The target is a bacterial glycosyl transferase family 28 C-terminal domain-containing protein.

Target sequence: MVTGGSKGAHSINMAVMKHLNQLLEMTQIIHITGEHDWEEIEKNTSQLPNELKKNYHAMPYLHDMGAALASADLVLSRAGASTLGEYPFFELPAILVPYPYAWRYQKVNADYLAERNAAIILQDELLKNELLSIIKDILMNENKRQSMKVAMKNLSDPNAADFIASQLVELAGEQPL

Starting minibinder sequence: NKPLKKLAKVSIKLLKKPYKKEVRNKIISAAMAILKRQGMMSNKEFREIFIDIKKGKISQKEIDDIIALLEQALKKLSQ

Co-folded model of the target and the binder:
Amino acid sequence: MVTGGSKGAHSINMAVMKHLNQLLEMTQIIHITGEHDWEEIEKNTSQLPNELKKNYHAMPYLHDMGAALASADLVLSRAGASTLGEYPFFELPAILVPYPYAWRYQKVNADYLAERNAAIILQDELLKNELLSIIKDILMNENKRQSMKVAMKNLSDPNAADFIASQLVELAGEQPL
Amino acid sequence: NKPLKKLAKVSIKLLKKPYKKEVRNKIISAAMAILKRQGMMSNKEFREIFIDIKKGKISQKEIDDIIALLEQALKKLSQ
Repeated sequence: MVTGGSKGAHSINMAVMKHLNQLLEMTQIIHITGEHDWEEIEKNTSQLPNELKKNYHAMPYLHDMGAALASADLVLSRAGASTLGEYPFFELPAILVPYPYAWRYQKVNADYLAERNAAIILQDELLKNELLSIIKDILMNENKRQSMKVAMKNLSDPNAADFIASQLVELAGEQPL
Repeated sequence: NKPLKKLAKVSIKLLKKPYKKEVRNKIISAAMAILKRQGMMSNKEFREIFIDIKKGKISQKEIDDIIALLEQALKKLSQ
């Protein structure tokens, strides 16, 4: 799964597009591009061979992230605030690309996860040259993926499920439990 | 395991009721998180549900299957 933050999916999107054929030969991709890059990406991917196109699920926006997070073995994203809650709860290994310049909180989030073996930090300027090899290393090494999954599981807030349950009850218009 | 059991119970209860598409999809997403943590579905099965949600075509059979798996997960969590 590939997703961008509010400010800066472009460098991530372009790195993915550079390697798209090689990536689609080894994995399926759910790609949330953001609205800015969507038209260009849709145009450039319309010419993919049908055998690769079936592995590529791209969209400009996704309203409901939970289904995509559940279906993924690996996420590539910015290191936004949701990386400390959602990725641990879904036990989802991550490649985190902190946003340059306005990155203070993203770097803290990324470092927290990376120091605990839950994520790999990939600097924005290294995306073009290193993304493919990092994805291959994680996807082809089940022990590494499993170690990262366990690390994410251990970082999950023990009260997250209670909080989610209360939010669902409130959203559905039911009585509090 | 207590918070996960609570979330599973809430998810089962809410999935048995009709809701607007947005609310239903949020309930399904919470259910899928539980099922993933308990190893109840393959990633391929999750992707099939994701695609059906995105198309707005999730069936009552798919919802009933999710409920059945949640009931199995809840039983396992209670051991």

All structures and binding effects described here are computed predictions, not measurements.

## Mutant 1: Lys26Met and Ala30His

In the binder's second helix, Lys26 rests against target Leu171 and Ala30 against target Leu168. Would this mutant outcompete the parent, the best design so far?

Result: No, it is predicted to lose badly. No reliable bound structure emerges. Histidine may be too bulky for alanine's place, but the two effects cannot be separated.

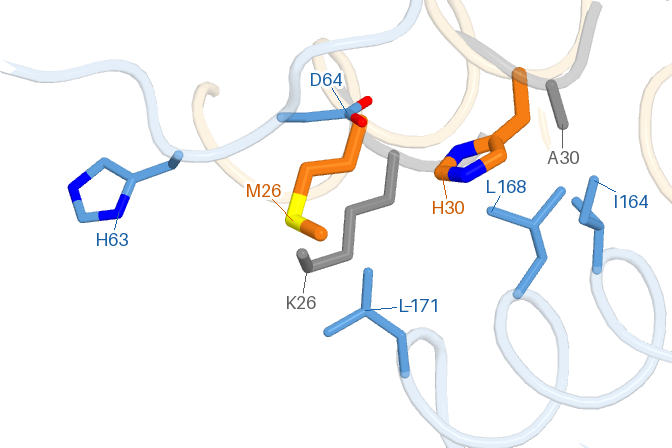
Lys26Met and Ala30His near target Asp64, Leu168 and Leu171, with old side chains gray, new ones orange and target residues blue. These views use one predicted model apiece and draw its polar contacts as dashes; the description keeps to bonds found in a majority of the models.

## Mutant 2: Lys6Glu and Lys36Pro

Lys6, in the first helix, forms a salt bridge with target Asp162. Lys36, in the second, hydrogen-bonds to the target backbone at Leu69, Ala70 and Ala72. Would these substitutions hurt binding?

Result: Yes, they are predicted to hurt severely, leaving the binder's placement uncertain. Either could be responsible: glutamate may repel Asp162, while proline cannot donate hydrogen bonds and tends to break helices.

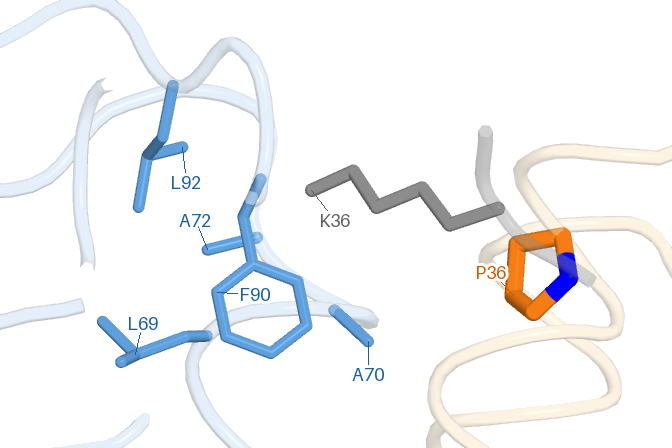
Lys36Pro beside target Leu69, Ala70 and Ala72.

## Mutant 3: Leu7Phe and Ser29Pro

Leu7 nestles against target Ala161, Ile164 and Ala165, while Ser29 hydrogen-bonds to target Asp64. Would ordering this mutant give a better binder?

Result: No, a much worse one is expected, with no dependable model of the complex. The ring might crowd its site, or proline might distort the second helix.

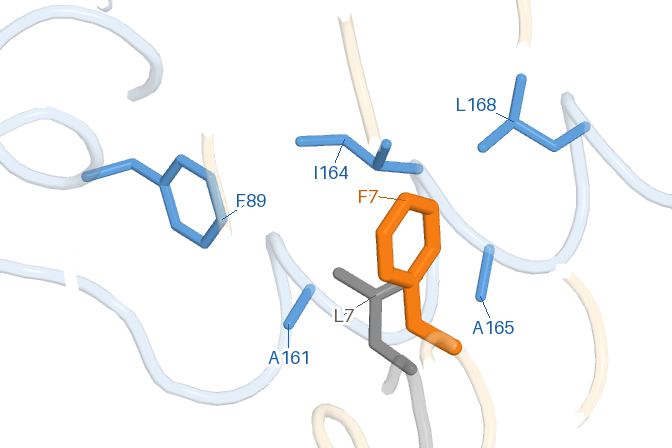
Leu7Phe among target Ala161, Ile164 and Ala165.

## Mutant 4: Phe50Tyr

Phe50, in the third helix, fills a hydrophobic patch of target Ile30, Met59, Leu62, Ala67 and Ala68. Would the tyrosine version outcompete the parent?

Result: No, it is predicted to fall far behind and finds no convincing bound position. Only a hydroxyl is added, suggesting that this patch poorly accommodates a polar group.

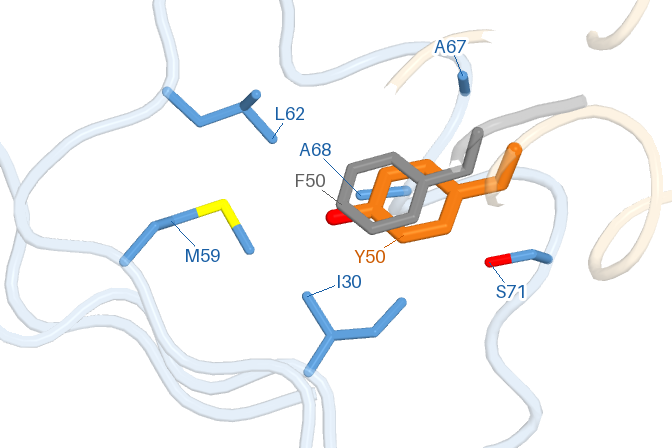
Phe50Tyr with target Ile30, Met59, Leu62, Ala67 and Ala68.

## Mutant 5: Lys26Arg

The binder's Lys26 lies against target Leu171. Would arginine here hurt binding?

Result: No, no real effect is predicted, and the parent stays. Arginine keeps the Leu171 contact and also reaches target Asp64. One long, positive side chain apparently serves as well as the other.

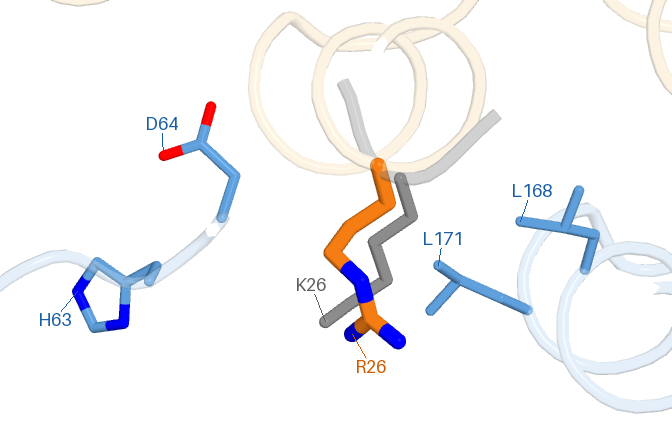
Lys26Arg near target Asp64 and Leu171.

## Mutant 6: Phe50Asn

This substitution replaces the binder ring that covers target Ile30, Met59, Leu62, Ala67 and Ala68. Would ordering it give a better binder?

Result: No, the prediction is a far worse binder with no trustworthy pose. Small, polar asparagine probably leaves the patch unfilled. Like tyrosine, it brings polarity to a greasy site.

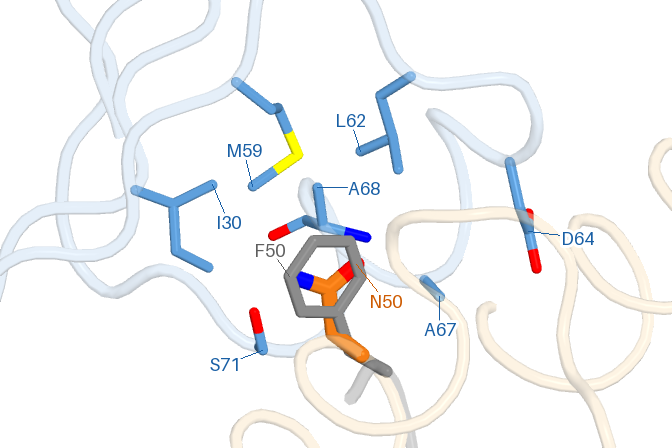
Phe50Asn with target Ile30, Met59, Leu62, Ala67 and Ala68.

## Mutant 7: Pro3Gly

Pro3, near the start of the first helix, touches target Ala161 and Asp162. Would the glycine mutant outcompete the parent?

Result: Yes, it is predicted to win, and it becomes the parent. Glycine only grazes those residues, and binder Val10 loses contact with target Ala165, so contacts do not explain the gain. A more flexible helix end may help.

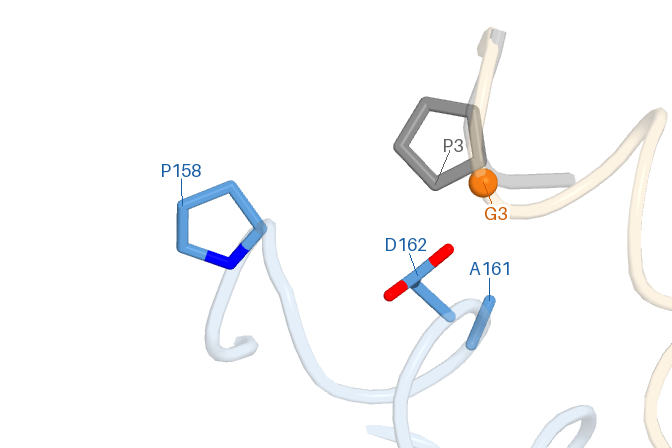
Pro3Gly next to target Ala161 and Asp162.

## Mutant 8: Lys6Arg and Arg47Phe

Lys6 pairs with target Asp162 and touches Ala165. Arg47, in the third helix, lies against target Ser71 and makes a backbone hydrogen bond with it. Would these substitutions hurt binding?

Result: No, they are predicted to help, and both are carried forward. Arg6 keeps lysine's contacts and adds hydrogen bonds to target Ser166 and the Asp162 backbone. Phe47 gives up the hydrogen bond but spreads across target Gln28, Ile30, His57 and Ser71. Richer hydrogen bonding and broader packing could both contribute.

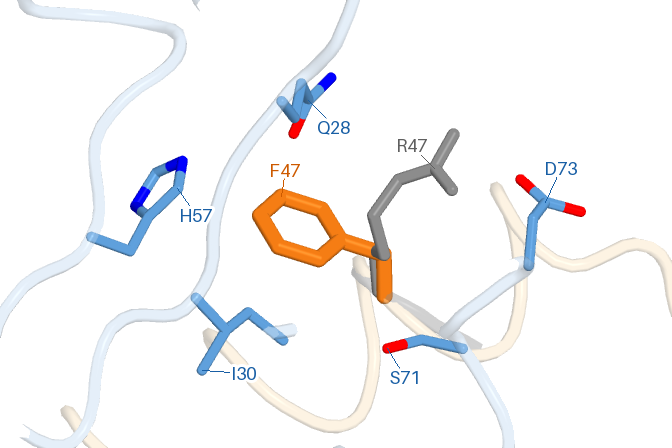
Arg47Phe with target Gln28, Ile30, His57 and Ser71.

## Mutant 9: Lys26Ala and Arg37Ala

In this parent, Lys26 touches target Leu171 and forms a salt bridge with Asp64. Arg37 pairs with target Glu91, leans on Phe89 and hydrogen-bonds to its backbone. Would ordering this mutant give a better binder?

Result: No, a much worse one is predicted. Both alanines hardly reach the target, and binder Leu4 loses contact with target Phe89. The lost salt bridges and packing probably account for the drop, though each substitution's share is unknown.

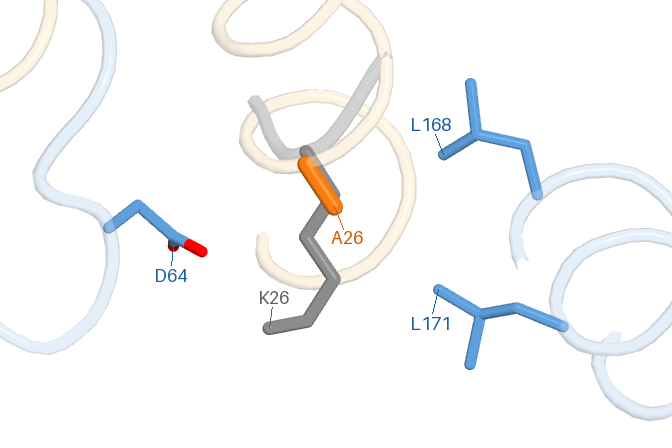
Lys26Ala near target Asp64, Leu168 and Leu171.

## Mutant 10: Ile27Tyr

Ile27, in the second helix, only brushes target Leu168. Would the tyrosine mutant outcompete the parent?

Result: No, it is predicted to lose. Tyrosine does settle against Leu168, and binder Ser29 gains a hydrogen bond to target Asp64, but Lys26 loses its salt bridge there. The larger ring may nudge the helix into a poorer fit.

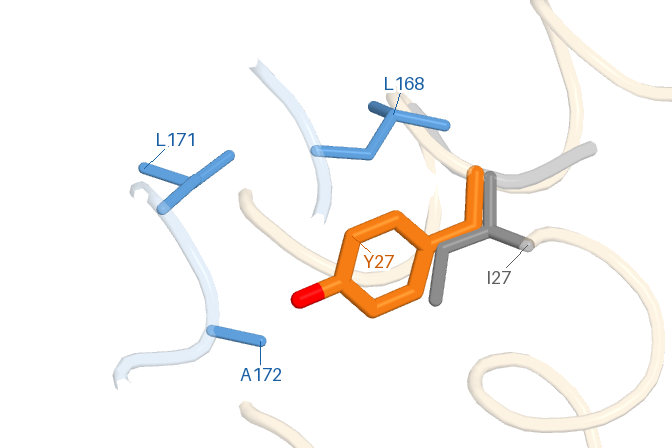
Ile27Tyr beside target Leu168, Leu171 and Ala172.

## Mutant 11: Gly3Val and Phe50Glu

Gly3 scarcely meets target Ala161 and Asp162, while Phe50 occupies the patch around target Ile30 and Leu62. Would these substitutions hurt binding?

Result: Yes, they are predicted to hurt greatly, and no credible complex emerges. Burying a charge in that patch would fit the earlier losses at position 50, but valine's part is unresolved.

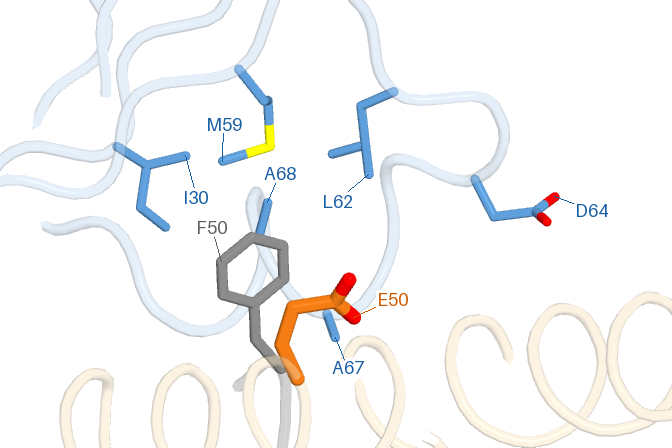
Phe50Glu laid onto the earlier design's pose, near target Ile30, Met59 and Leu62.

## Mutant 12: Phe46Leu and Phe47Arg

Phe46, in the third helix, contacts target Ala70 and Ser71. Phe47 covers target Gln28, Ile30, His57 and Ser71. Would ordering this mutant give a better binder?

Result: No, an equivalent one is expected, so the parent stays. Leu46 keeps the old contacts. Arg47 trades the packing on Gln28, Ile30 and His57 for a salt bridge to target Asp73 and a hydrogen bond to the Ser71 backbone. The substitutions may be individually neutral or may offset each other.

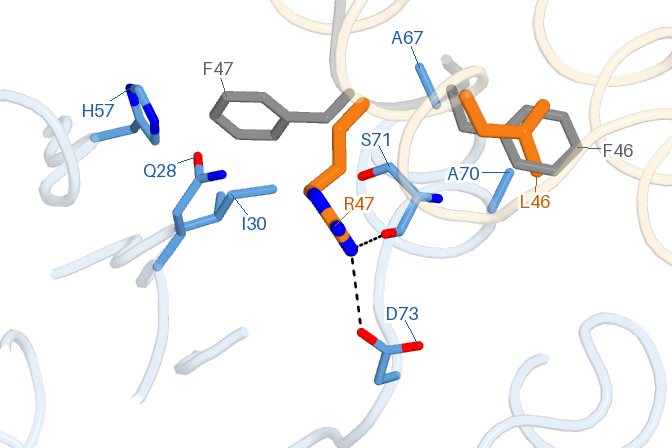
Phe46Leu and Phe47Arg near target Ile30, His57, Ala70, Ser71 and Asp73.

## Mutant 13: Phe46Leu

Here only Phe46, the binder ring against target Ala70 and Ser71, changes. Would this mutant outcompete the parent?

Result: Yes, it is predicted to win, and it becomes the parent. Leucine keeps the same partners. Binder Ser29 gains contact with target Ala67, while Leu4 leaves target Phe89 and Lys26 loses its salt bridge to target Asp64. The smaller side chain may seat better, though contacts alone do not show why. Comparison with mutant 12 also favors phenylalanine over arginine at position 47.

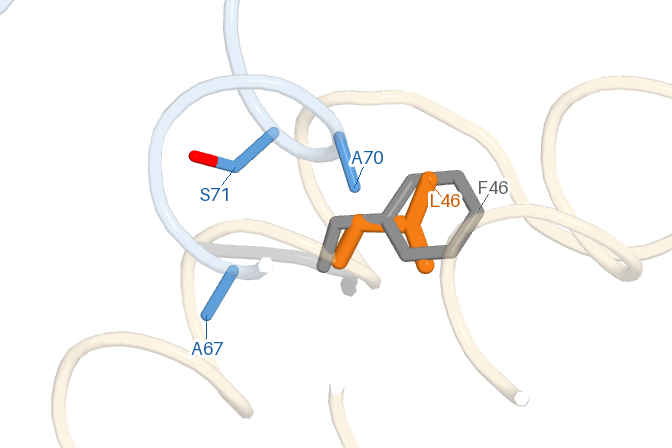
Phe46Leu beside target Ala67, Ala70 and Ser71.

## Mutant 14: Lys2Glu

Lys2, at the beginning of the first helix, has no lasting contact with the target. Would reversing its charge hurt binding?

Result: No, no real effect is predicted, and the parent stays. Glutamate also remains clear of the target, which probably explains the indifference.

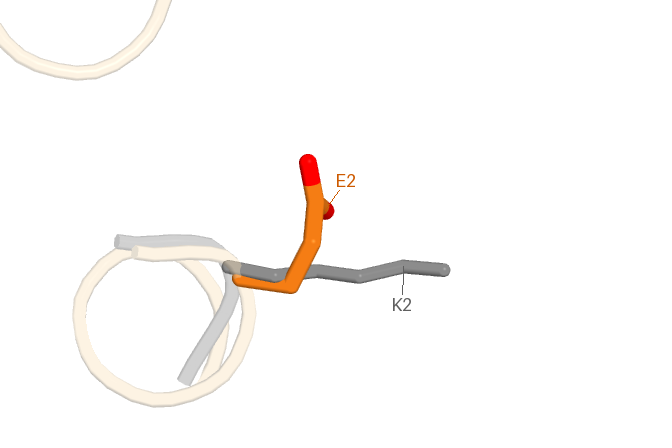
Lys2Glu, with no target residue close enough to draw.

## Mutant 15: Tyr19Leu

Tyr19, in the loop after the first helix, touches target Ala172 and hydrogen-bonds to Glu174. Would ordering the leucine mutant give a better binder?

Result: No, a worse one is predicted. Leucine still meets Ala172 but cannot make the hydrogen bond, a likely cost. Contacts also shift elsewhere, with binder Ala30 leaving target Leu168 and binder Asn43 leaving target Ser71 and Ala72.

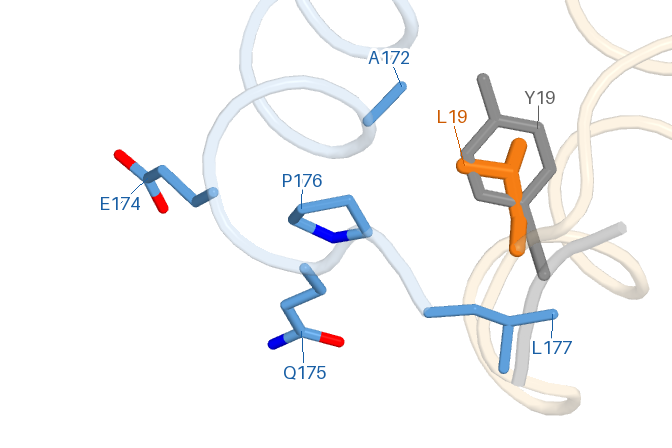
Tyr19Leu near target Ala172 and Glu174.

## Mutant 16: Ile34Val and Lys54Gln

Ile34, in the second helix, makes no steady target contact. Lys54, in the third, rests on target Met59. Would this mutant outcompete the parent?

Result: Plausibly not; they are predicted to be evenly matched, and the parent stays. Val34 remains off the target, and Gln54 only skims Met59 and Leu62. Both positions seem peripheral.

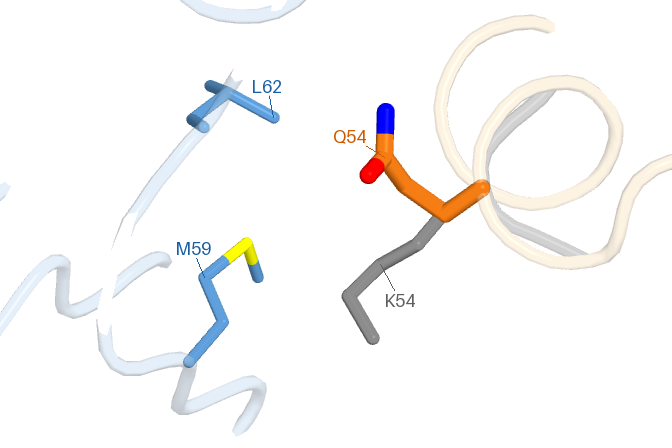
Lys54Gln beside target Met59 and Leu62.

## Mutant 17: Arg6Asp

Arg6 forms a salt bridge with target Asp162, hydrogen-bonds to its backbone and to Ser166, and touches Ala165. Would aspartate here hurt binding?

Result: Yes, it is predicted to hurt. Those interactions vanish, and a negative charge now sits close to Asp162, probably adding repulsion.

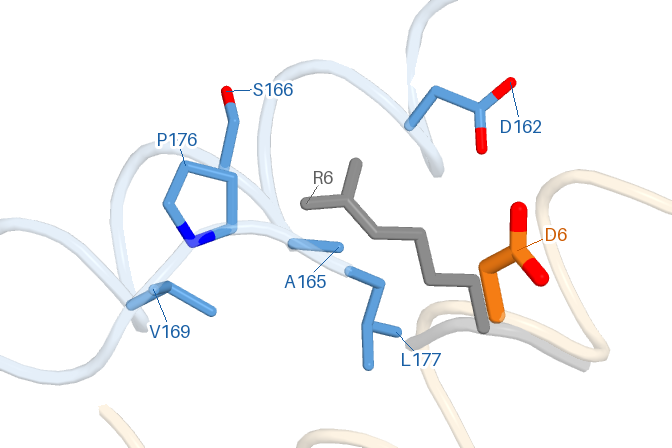
Arg6Asp near target Asp162, Ala165 and Ser166.

## What this target wants

The best design is mutant 13, carrying Pro3Gly, Lys6Arg, Phe46Leu and Arg47Phe. It is predicted to bind far better than the start, with a confidently modelled interface.

Final sequence: NKGLKRLAKVSIKLLKKPYKKEVRNKIISAAMAILKRQGMMSNKELFEIFIDIKKGKISQKEIDDIIALLEQALKKLSQ

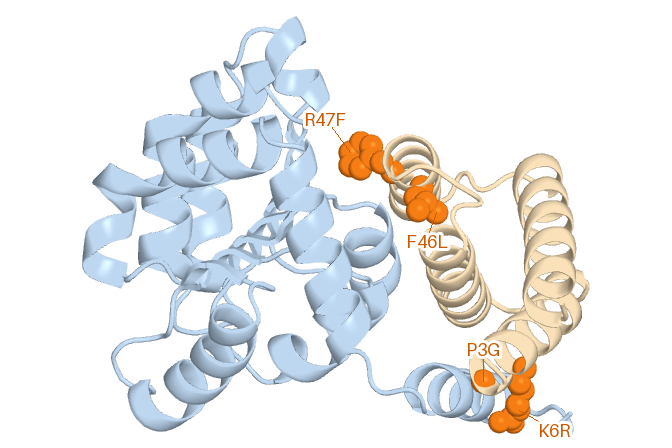
The final complex, with the target pale blue, the binder pale orange and side chains that differ from the start as orange spheres.

The predictions favor nonpolar packing by the binder's third helix: Phe50 on the target's Ile30, Leu62, Ala67 and Ala68 patch, Phe47 across target Ile30 and His57, and the smaller Leu46 against target Ala70 and Ser71.

In the first helix, they favor glycine over proline at position 3 and a positive side chain at position 6, facing target Asp162. Binder Leu7, Val10 and Leu14 line the target surface from Ala161 to Leu177, although none was tested alone. In the following loop, Tyr19 offers both packing and a hydrogen bond to target Glu174.

In the second helix, lysine or arginine suits position 26. Binder Lys36 reaches the target backbone and Arg37 pairs with target Glu91; both look worth keeping, though they were changed only in pairs.

The predictions argue against polar groups at binder position 50, negative charge at 6, tyrosine at 27 and leucine at 19. With less certainty, they also disfavor prolines within the second helix and added bulk at positions 7 and 30.